Scientist: These are the two chains, starting with the target, a deoxyribosyltransferase (possibly one domain of it).
Target: MINKMTNRINVYLSGAIKNTDYKFQDWREYCSDSILAGFYPHLNIIDPNKFFNYTDKQPKTDKQCMDLFMYLLKKSDVLLVNLDQSNSSVGTGMEVEYAICNNIPIIAFGNKPETWYKWVEISAAVILEDAEEALEYIDNSYGVI
Starting minibinder: SIEEQLEALENTYTNAIRNMRAGIENRYAQLGDPSEEDEEEKEELIEEHTKFLTKIYERKKAKILAQQ

The two are predicted to dock like this:
């Protein structure tokens, strides 16, 4: 049974995306609407990687990529940050900065990297163990409003 | 009712597992050229995702049963 929903919460997936080998799916696939987010009917997942095909159709320039990410961020209600392997991700830092400046709640999960990633650590409303806990927190906190 | 909640949870879990398997199988089929290493990698990935989805299912199931 699917209850009628009037206000779905757009959850933007932020984190390192250095692995382009589709054989090794990352946490973003876990969060997709068809797999993990099916457990949370009030949420809608915005995965910037769905707008790129790492093998066939990628943005041709860094500018085109940045423009797309910013467009998707502007549509987002919550930023979900995967801390695992995030210490080298400039894109994640930019997304966090945007969320801070625009009062978009930041929910993080995973293991804090060895190098400083302090603005996520001090900016997140909560830092949880895994993506499931983070999505459940988001759903409970924002999904029924 | 609790029975209705458990049935809905079972359906969600079953669909999540099926969709995950289909997605991973399709991705490896698109690569072509199946090697023994590719098949082992695929099965490992399916197993890891299954463990994760099962953890979610068990947590939600326990929450529903606690209402009794």
Where does the binder sit?

Colleague: Two binder helices lie against the target. The center is the target's F39, covered by the binder's L9, T12 and Y13 from helix 1 and L53 and I56 from helix 2. Nearby, the binder's H49 and F52 touch the target's Y30. Charge pairs surround this: the binder's R27 with the target's E29, K55 with D130, K63 with E136, and D38 with K23. Every structure and every binding outcome here is computed; none has been measured.

Scientist: Start with K63E, late in helix 2. Does that variant lose or gain affinity relative to the incumbent, our best design so far?

Colleague: It is predicted to lose affinity, so the starting design remains the incumbent. K63 forms a salt bridge with the target's E136. Glutamate reverses the charge, probably swapping attraction for repulsion, and the model finds no pose it trusts.

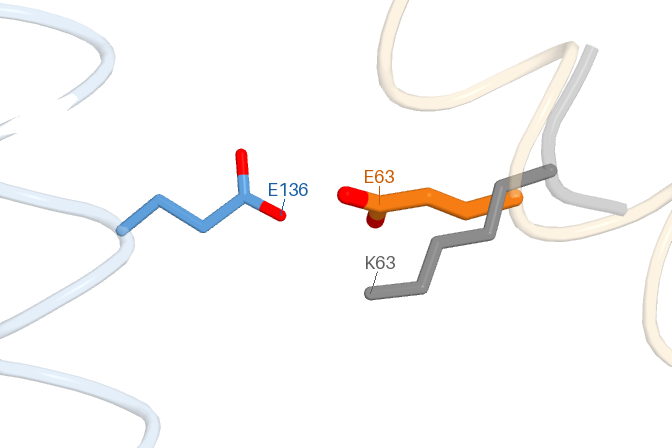
Close-up of K63E laid onto the earlier design's pose, with the old side chain gray, the new one orange and the target's E136 blue. Here and below, any dashes link polar atoms that lie close in one sampled model; the text follows the consensus of the predictions, so the two can differ.

Scientist: Next, H49Y with L53I, both in helix 2. Would you expect the pair to help this binder engage the target?

Colleague: Yes, the prediction is that it helps, and this variant becomes the incumbent. H49 touched the target's E29 and Y30; Y49 touches Y30 and I35. I53 keeps L53's contact with F39 and adds I35. Elsewhere, the binder's K60 gains a salt bridge with the target's D139, while R27 loses its own with E29. The extra nonpolar contact with I35 may contribute, but the two mutations arrive together, so neither earns the credit alone.

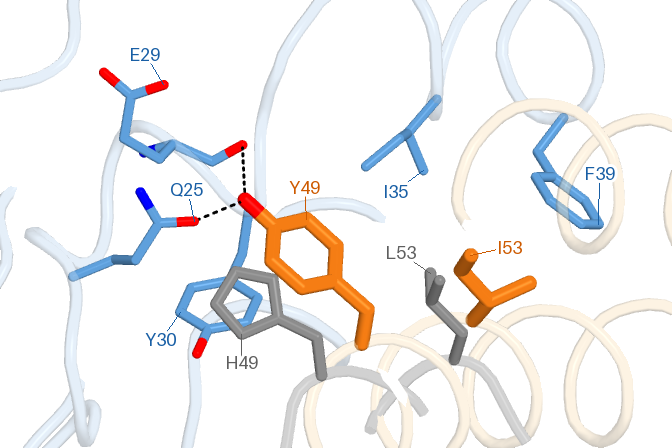
Close-up of H49Y and L53I with the target's Q25, E29, Y30, I35 and F39.

Scientist: Is the E44R, K55P variant worth synthesizing if the goal is tighter binding?

Colleague: No, it is predicted to bind far worse, and the incumbent stands. E44 pairs with the target's K23, and K55 pairs with D130 while resting on E132. Arginine puts positive charge near K23, and proline gives up K55's charge and tends to break helices. Either could be to blame; the model offers no reliable pose to judge by.

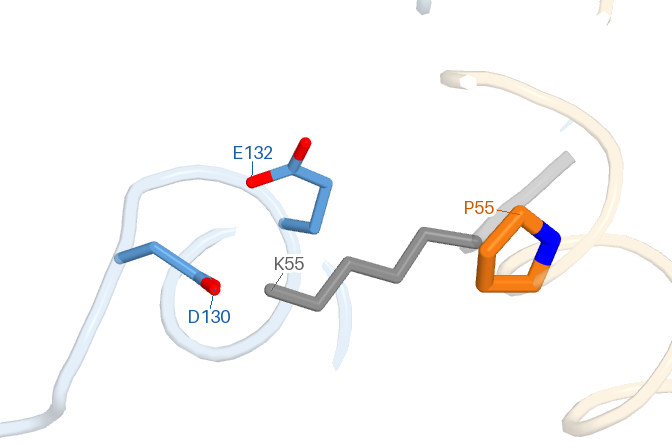
Close-up of K55P with the target's D130 and E132.

Scientist: Would L45F, Y49P and I56R, all in helix 2, damage the interface?

Colleague: Yes, predicted binding suffers badly, and the incumbent is kept. L45 touches the target's Q25, Y49 covers Y30 and I35, and I56 lies on F39, Y40 and E132. No dependable pose replaces those contacts. Proline inside a helix and a charged arginine in place of greasy I56 are both plausible causes, but the variant can't separate them, or clear L45F.

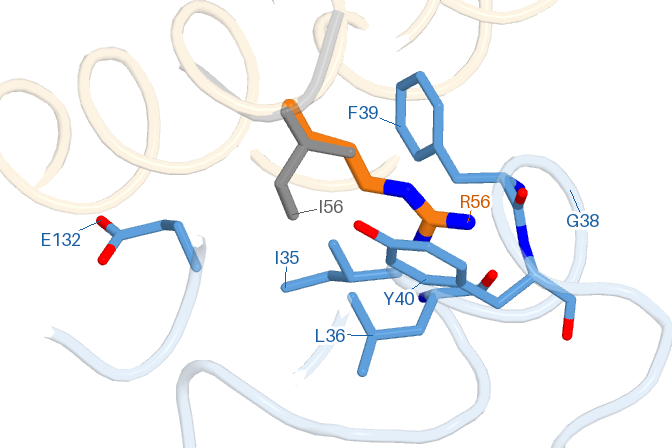
Close-up of I56R laid onto the earlier design's pose, with the target's I35, L36, G38, F39, Y40 and E132.

Scientist: Now T12Y in helix 1 with K55D in helix 2. Is binding impaired?

Colleague: Yes, severely impaired by prediction, so the incumbent doesn't change. T12 is a small residue against the target's G38 and F39, and tyrosine is much bulkier. K55 pairs with the target's D130, where aspartate would set like charges against each other. Both concerns are reasonable, and the model can't place the variant with confidence.

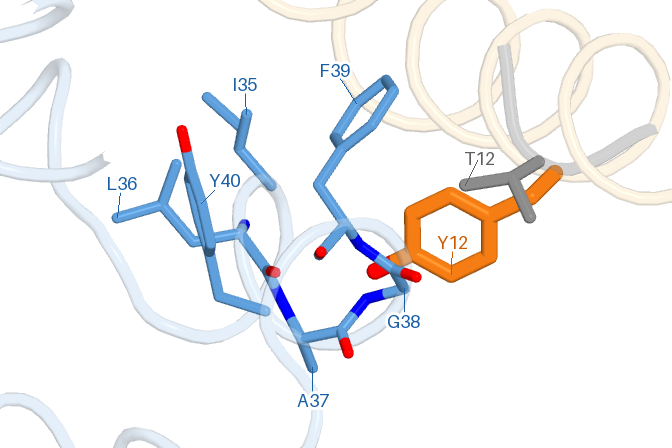
Close-up of T12Y laid onto the earlier design's pose, with the target's I35, L36, A37, G38, F39 and Y40.

Scientist: Is the F52A, R59E, K60N variant predicted to strengthen or weaken binding?

Colleague: Predicted to weaken it greatly; the incumbent holds. F52 lies against the target's Y30, C31 and E132. R59 pairs with D130, and K60 pairs with E136 and D139 and also hydrogen-bonds to the backbone of F39. The mutations shrink a large side chain and remove positive charge from an acidic area, which probably hurts, though the shares are unknown. No trustworthy pose emerges.

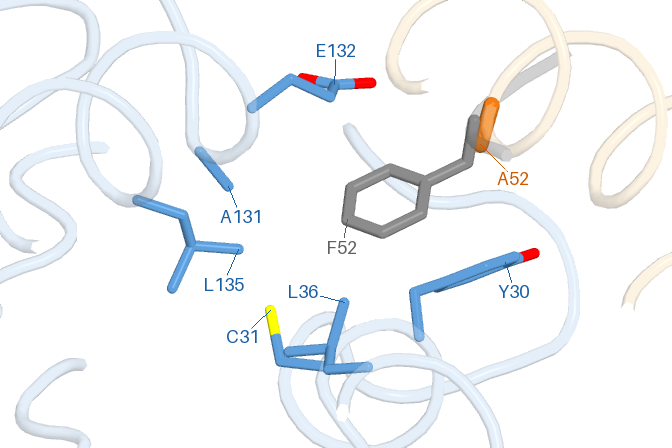
Close-up of F52A laid onto the earlier design's pose, with the target's Y30, C31, L36, A131, E132 and L135.

Scientist: G23E is a single mutation in helix 1. Does it gain or lose affinity?

Colleague: It loses affinity in the prediction, and the incumbent stays. G23 has no steady contact with the target, so there is no lost interaction to point to. Glutamate is larger and negatively charged, and either property might be unwelcome here, but the contacts don't settle it.

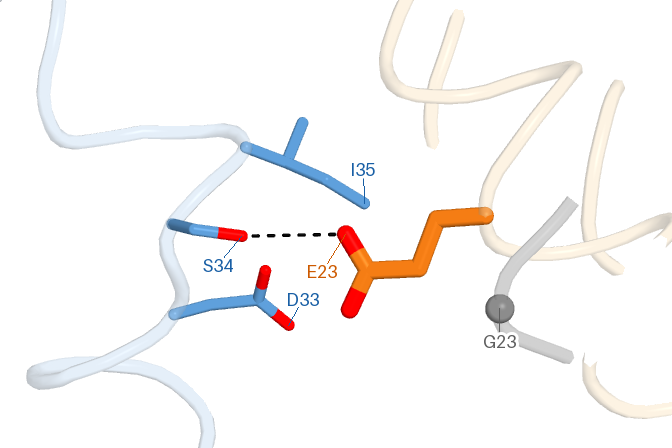
Close-up of G23E with the target's D33, S34 and I35.

Scientist: Would you expect R27T, Y49Q and K55R to help the binder engage?

Colleague: No, they are predicted to hinder engagement strongly, so nothing carries forward. R27 only grazes the target's Q25 in the incumbent. Y49 covers Y30 and I35, and glutamine is more polar, a likely poor match for that surface. K55R keeps the positive charge that faces D130, so lost charge can't be the complaint there. The model is unsure of the pose, and the mutations remain entangled.

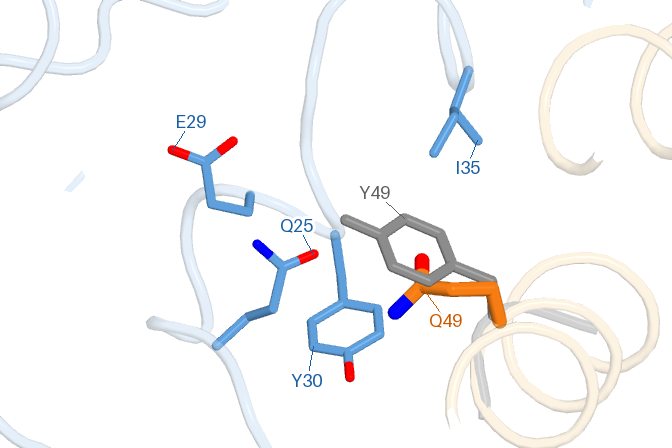
Close-up of Y49Q laid onto the earlier design's pose, with the target's Q25, E29, Y30 and I35.

Scientist: Is L9W with I56V worth making for tighter binding?

Colleague: No, it is predicted to bind far worse; the incumbent remains. L9 in helix 1 and I56 in helix 2 both touch the target's F39, and I56 also reaches Y40 and E132. Tryptophan is much larger than leucine and may not fit, while valine is only slightly smaller than isoleucine. Still, with both changed and no secure pose, the cause is open.

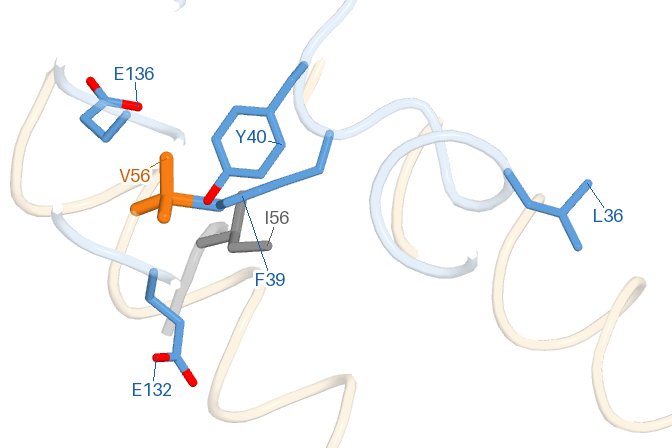
Close-up of I56V with the target's L36, F39, Y40, E132 and E136.

Scientist: Would K55N and I56H, neighbors in helix 2, damage the interface?

Colleague: Yes, predicted binding drops sharply, and the incumbent is unchanged. Asparagine gives up the charge that K55 uses against the target's D130. Histidine is more polar than the isoleucine it replaces beside F39 and Y40. Both changes plausibly cost something, and no convincing pose shows which costs more.

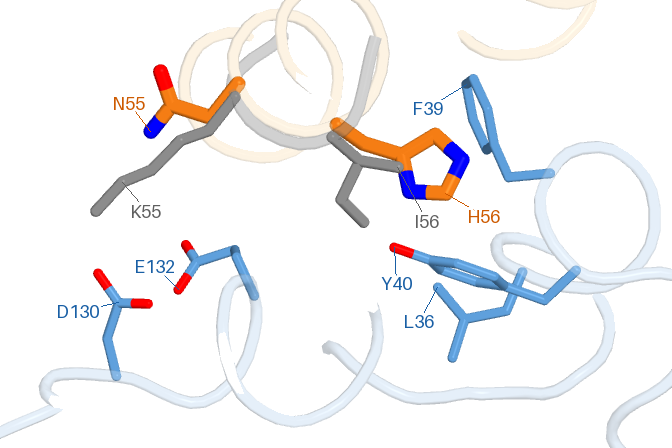
Close-up of I56H and K55N laid onto the earlier design's pose, with the target's L36, F39, Y40, D130 and E132.

Scientist: What about T12I in helix 1 with E40K and F52Y in helix 2? Is binding impaired?

Colleague: Yes, heavily, according to the prediction, so the incumbent survives. T12 touches the target's G38 and F39, and F52 touches Y30, C31 and E132. E40 has no steady contact. F52Y is a modest change, and isoleucine is bulkier than threonine, but nothing in the contacts explains so large a loss, and the modeled pose isn't reliable.

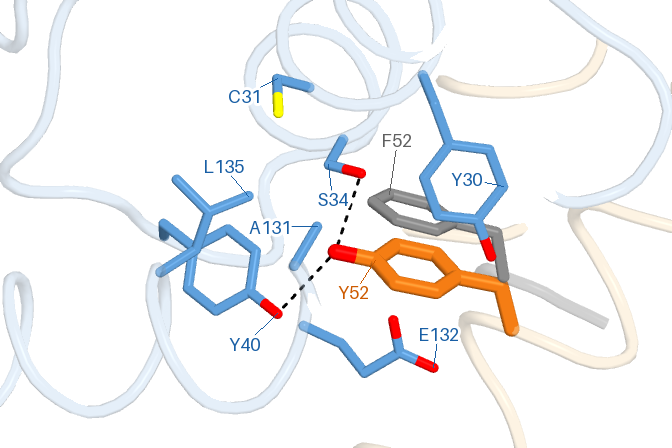
Close-up of F52Y with the target's Y30, C31, S34, Y40, A131, E132 and L135.

Scientist: Take I56V by itself. Does it strengthen or weaken binding?

Colleague: It is predicted to strengthen it greatly, and it becomes the incumbent. V56 still touches the target's F39 and E132 but lets go of Y40. The binder shifts: A16 now meets the target's I35, and N19 hydrogen-bonds to the backbone of S34. In exchange, E48 and F52 lose Y30, and Y49 loses I35. Valine keeps the surface nonpolar with less bulk, which may permit the shift, though the contacts don't fully account for the size of the gain. It also casts L9W as the likely culprit in the earlier pair.

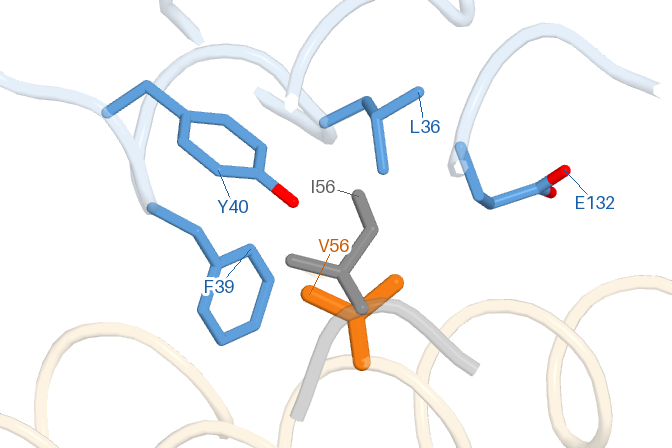
Close-up of I56V with the target's L36, F39, Y40 and E132.

Scientist: Does Y13R, G23K, E41D gain or lose affinity against this new incumbent?

Colleague: It loses a great deal of affinity in the prediction, and the incumbent stays. Y13 lies on the target's F39, where arginine trades an aromatic ring for charge. G23 and E41 make only faint contacts, with E29 and with K23 and F24. Y13R is the obvious suspect, but only a suspect, since the pose is uncertain.

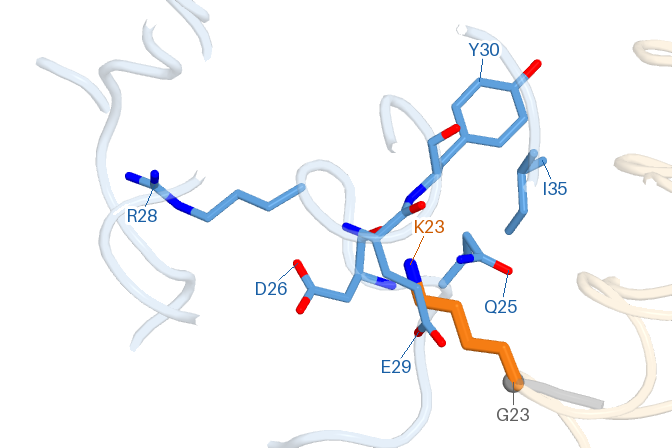
Close-up of G23K laid onto the earlier design's pose, with the target's Q25, D26, R28, E29, Y30 and I35.

Scientist: Would Y49L, F52R and R59K, all in helix 2, help engagement?

Colleague: Yes, they are predicted to help, and this variant is the new incumbent. L49 keeps Y49's contact with the target's Y30 but drops Q25. F52 had only a weak hold on Y30 and E132; R52 forms a salt bridge with E132. R59 paired with E133 and E136, and K59 keeps E136. The binder's K60 gives up its salt bridge with E136 but gains a hydrogen bond to the backbone of F39. Opposite charges at R52 and E132 are a sensible reason, although the mutations can't be credited separately.

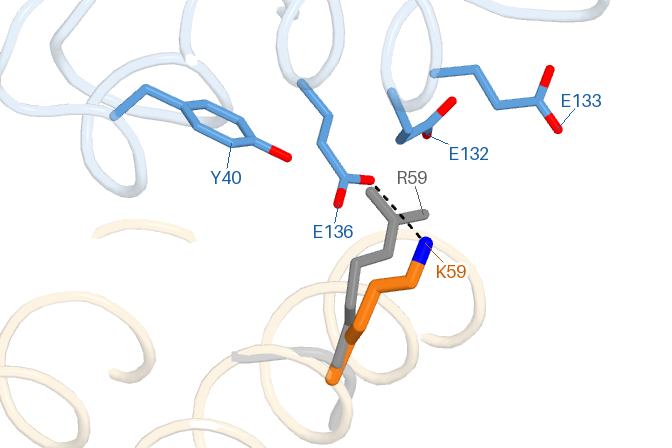
Close-up of R59K with the target's Y40, E132, E133 and E136.

Scientist: Is E41R with K60R worth synthesizing for tighter binding?

Colleague: Probably not; predicted binding is about the same, so the incumbent is retained. R60 keeps K60's contacts with the target's F39 and Y40, including the hydrogen bond to the F39 backbone, as expected when one positive side chain replaces another. R41 moves from grazing K23 and F24 to touching Y22, while the binder's R27 loses its hydrogen bond to the backbone of F24.

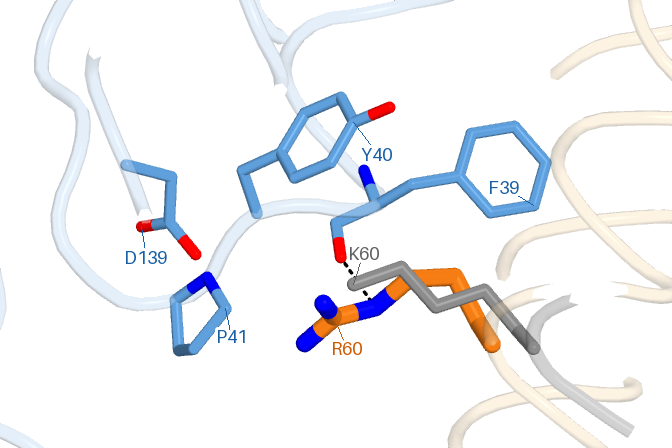
Close-up of K60R with the target's F39, Y40, P41 and D139.

Scientist: And Q5W, Y13L, E41D: would they damage the interface?

Colleague: Yes, predicted binding suffers severely, and the incumbent stands. Q5 touches the target's M1, Y13 lies on F39, and E41 barely reaches K23 and F24. Leucine is nonpolar but lacks tyrosine's ring, so a weaker match to F39 is possible. Q5W also adds much bulk, and no firm pose separates the effects.

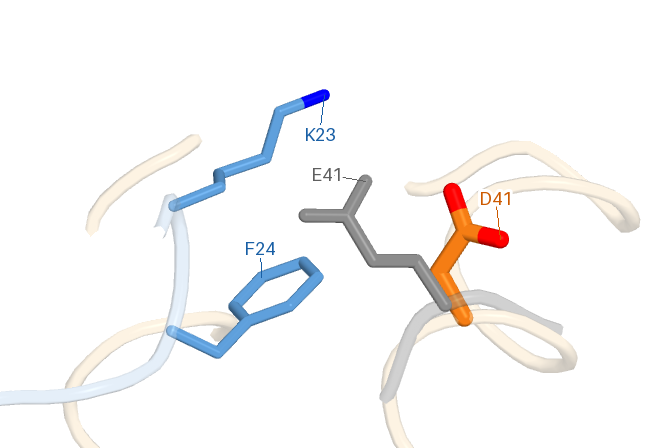
Close-up of E41D laid onto the earlier design's pose, with the target's K23 and F24.

Scientist: So which design finishes best?

Colleague: The one carrying H49L, L53I, F52R, I56V and R59K relative to the start. It is predicted to bind far better than the starting design, with a confident modeled interface.
Final design: SIEEQLEALENTYTNAIRNMRAGIENRYAQLGDPSEEDEEEKEELIEELTKRITKVYEKKKAKILAQQ

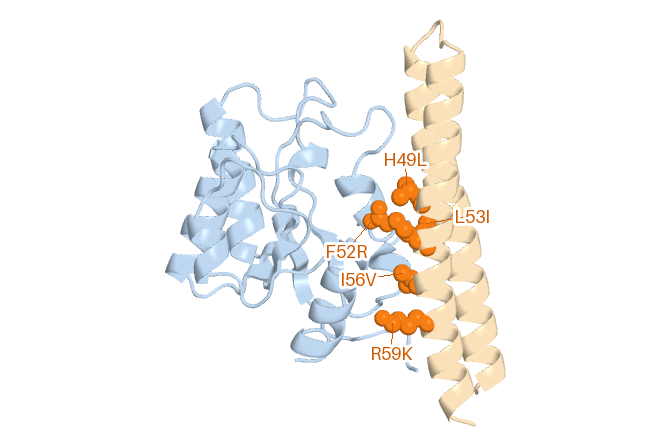
The whole final complex, with the target pale blue, the binder pale orange and the side chains that differ from the start as orange spheres.

Scientist: What does this target want from a binder?

Colleague: The predictions favor a snug, mostly nonpolar cover over the target's F39, built from the binder's L9, T12, Y13, I53 and V56. Position 56 is the clearest lesson: valine alone helps greatly, while arginine and histidine fail in company. Tryptophan at 9 looks harmful, because I56V does well without it. Larger residues at 12, and arginine or leucine at 13, appear only in failing combinations, so keeping T12 and Y13 is the cautious choice.

Scientist: And around that center?

Colleague: Near the target's Y30, position 49 accepts tyrosine or leucine, while proline and glutamine fail in mixed variants. Facing the acidic E132 and E136, positive side chains are favored: R52, K59 and K63. Only K63E is tested alone, and it hurts. K60 can apparently become arginine, since that variant holds steady. At 55, every replacement fails, but always alongside other mutations, so leaving lysine is prudent rather than proven. Keep G23 too, as glutamate there hurts by itself. Above all, avoid negative charge facing the target's acids, polar or charged groups at position 56, and proline within the helices.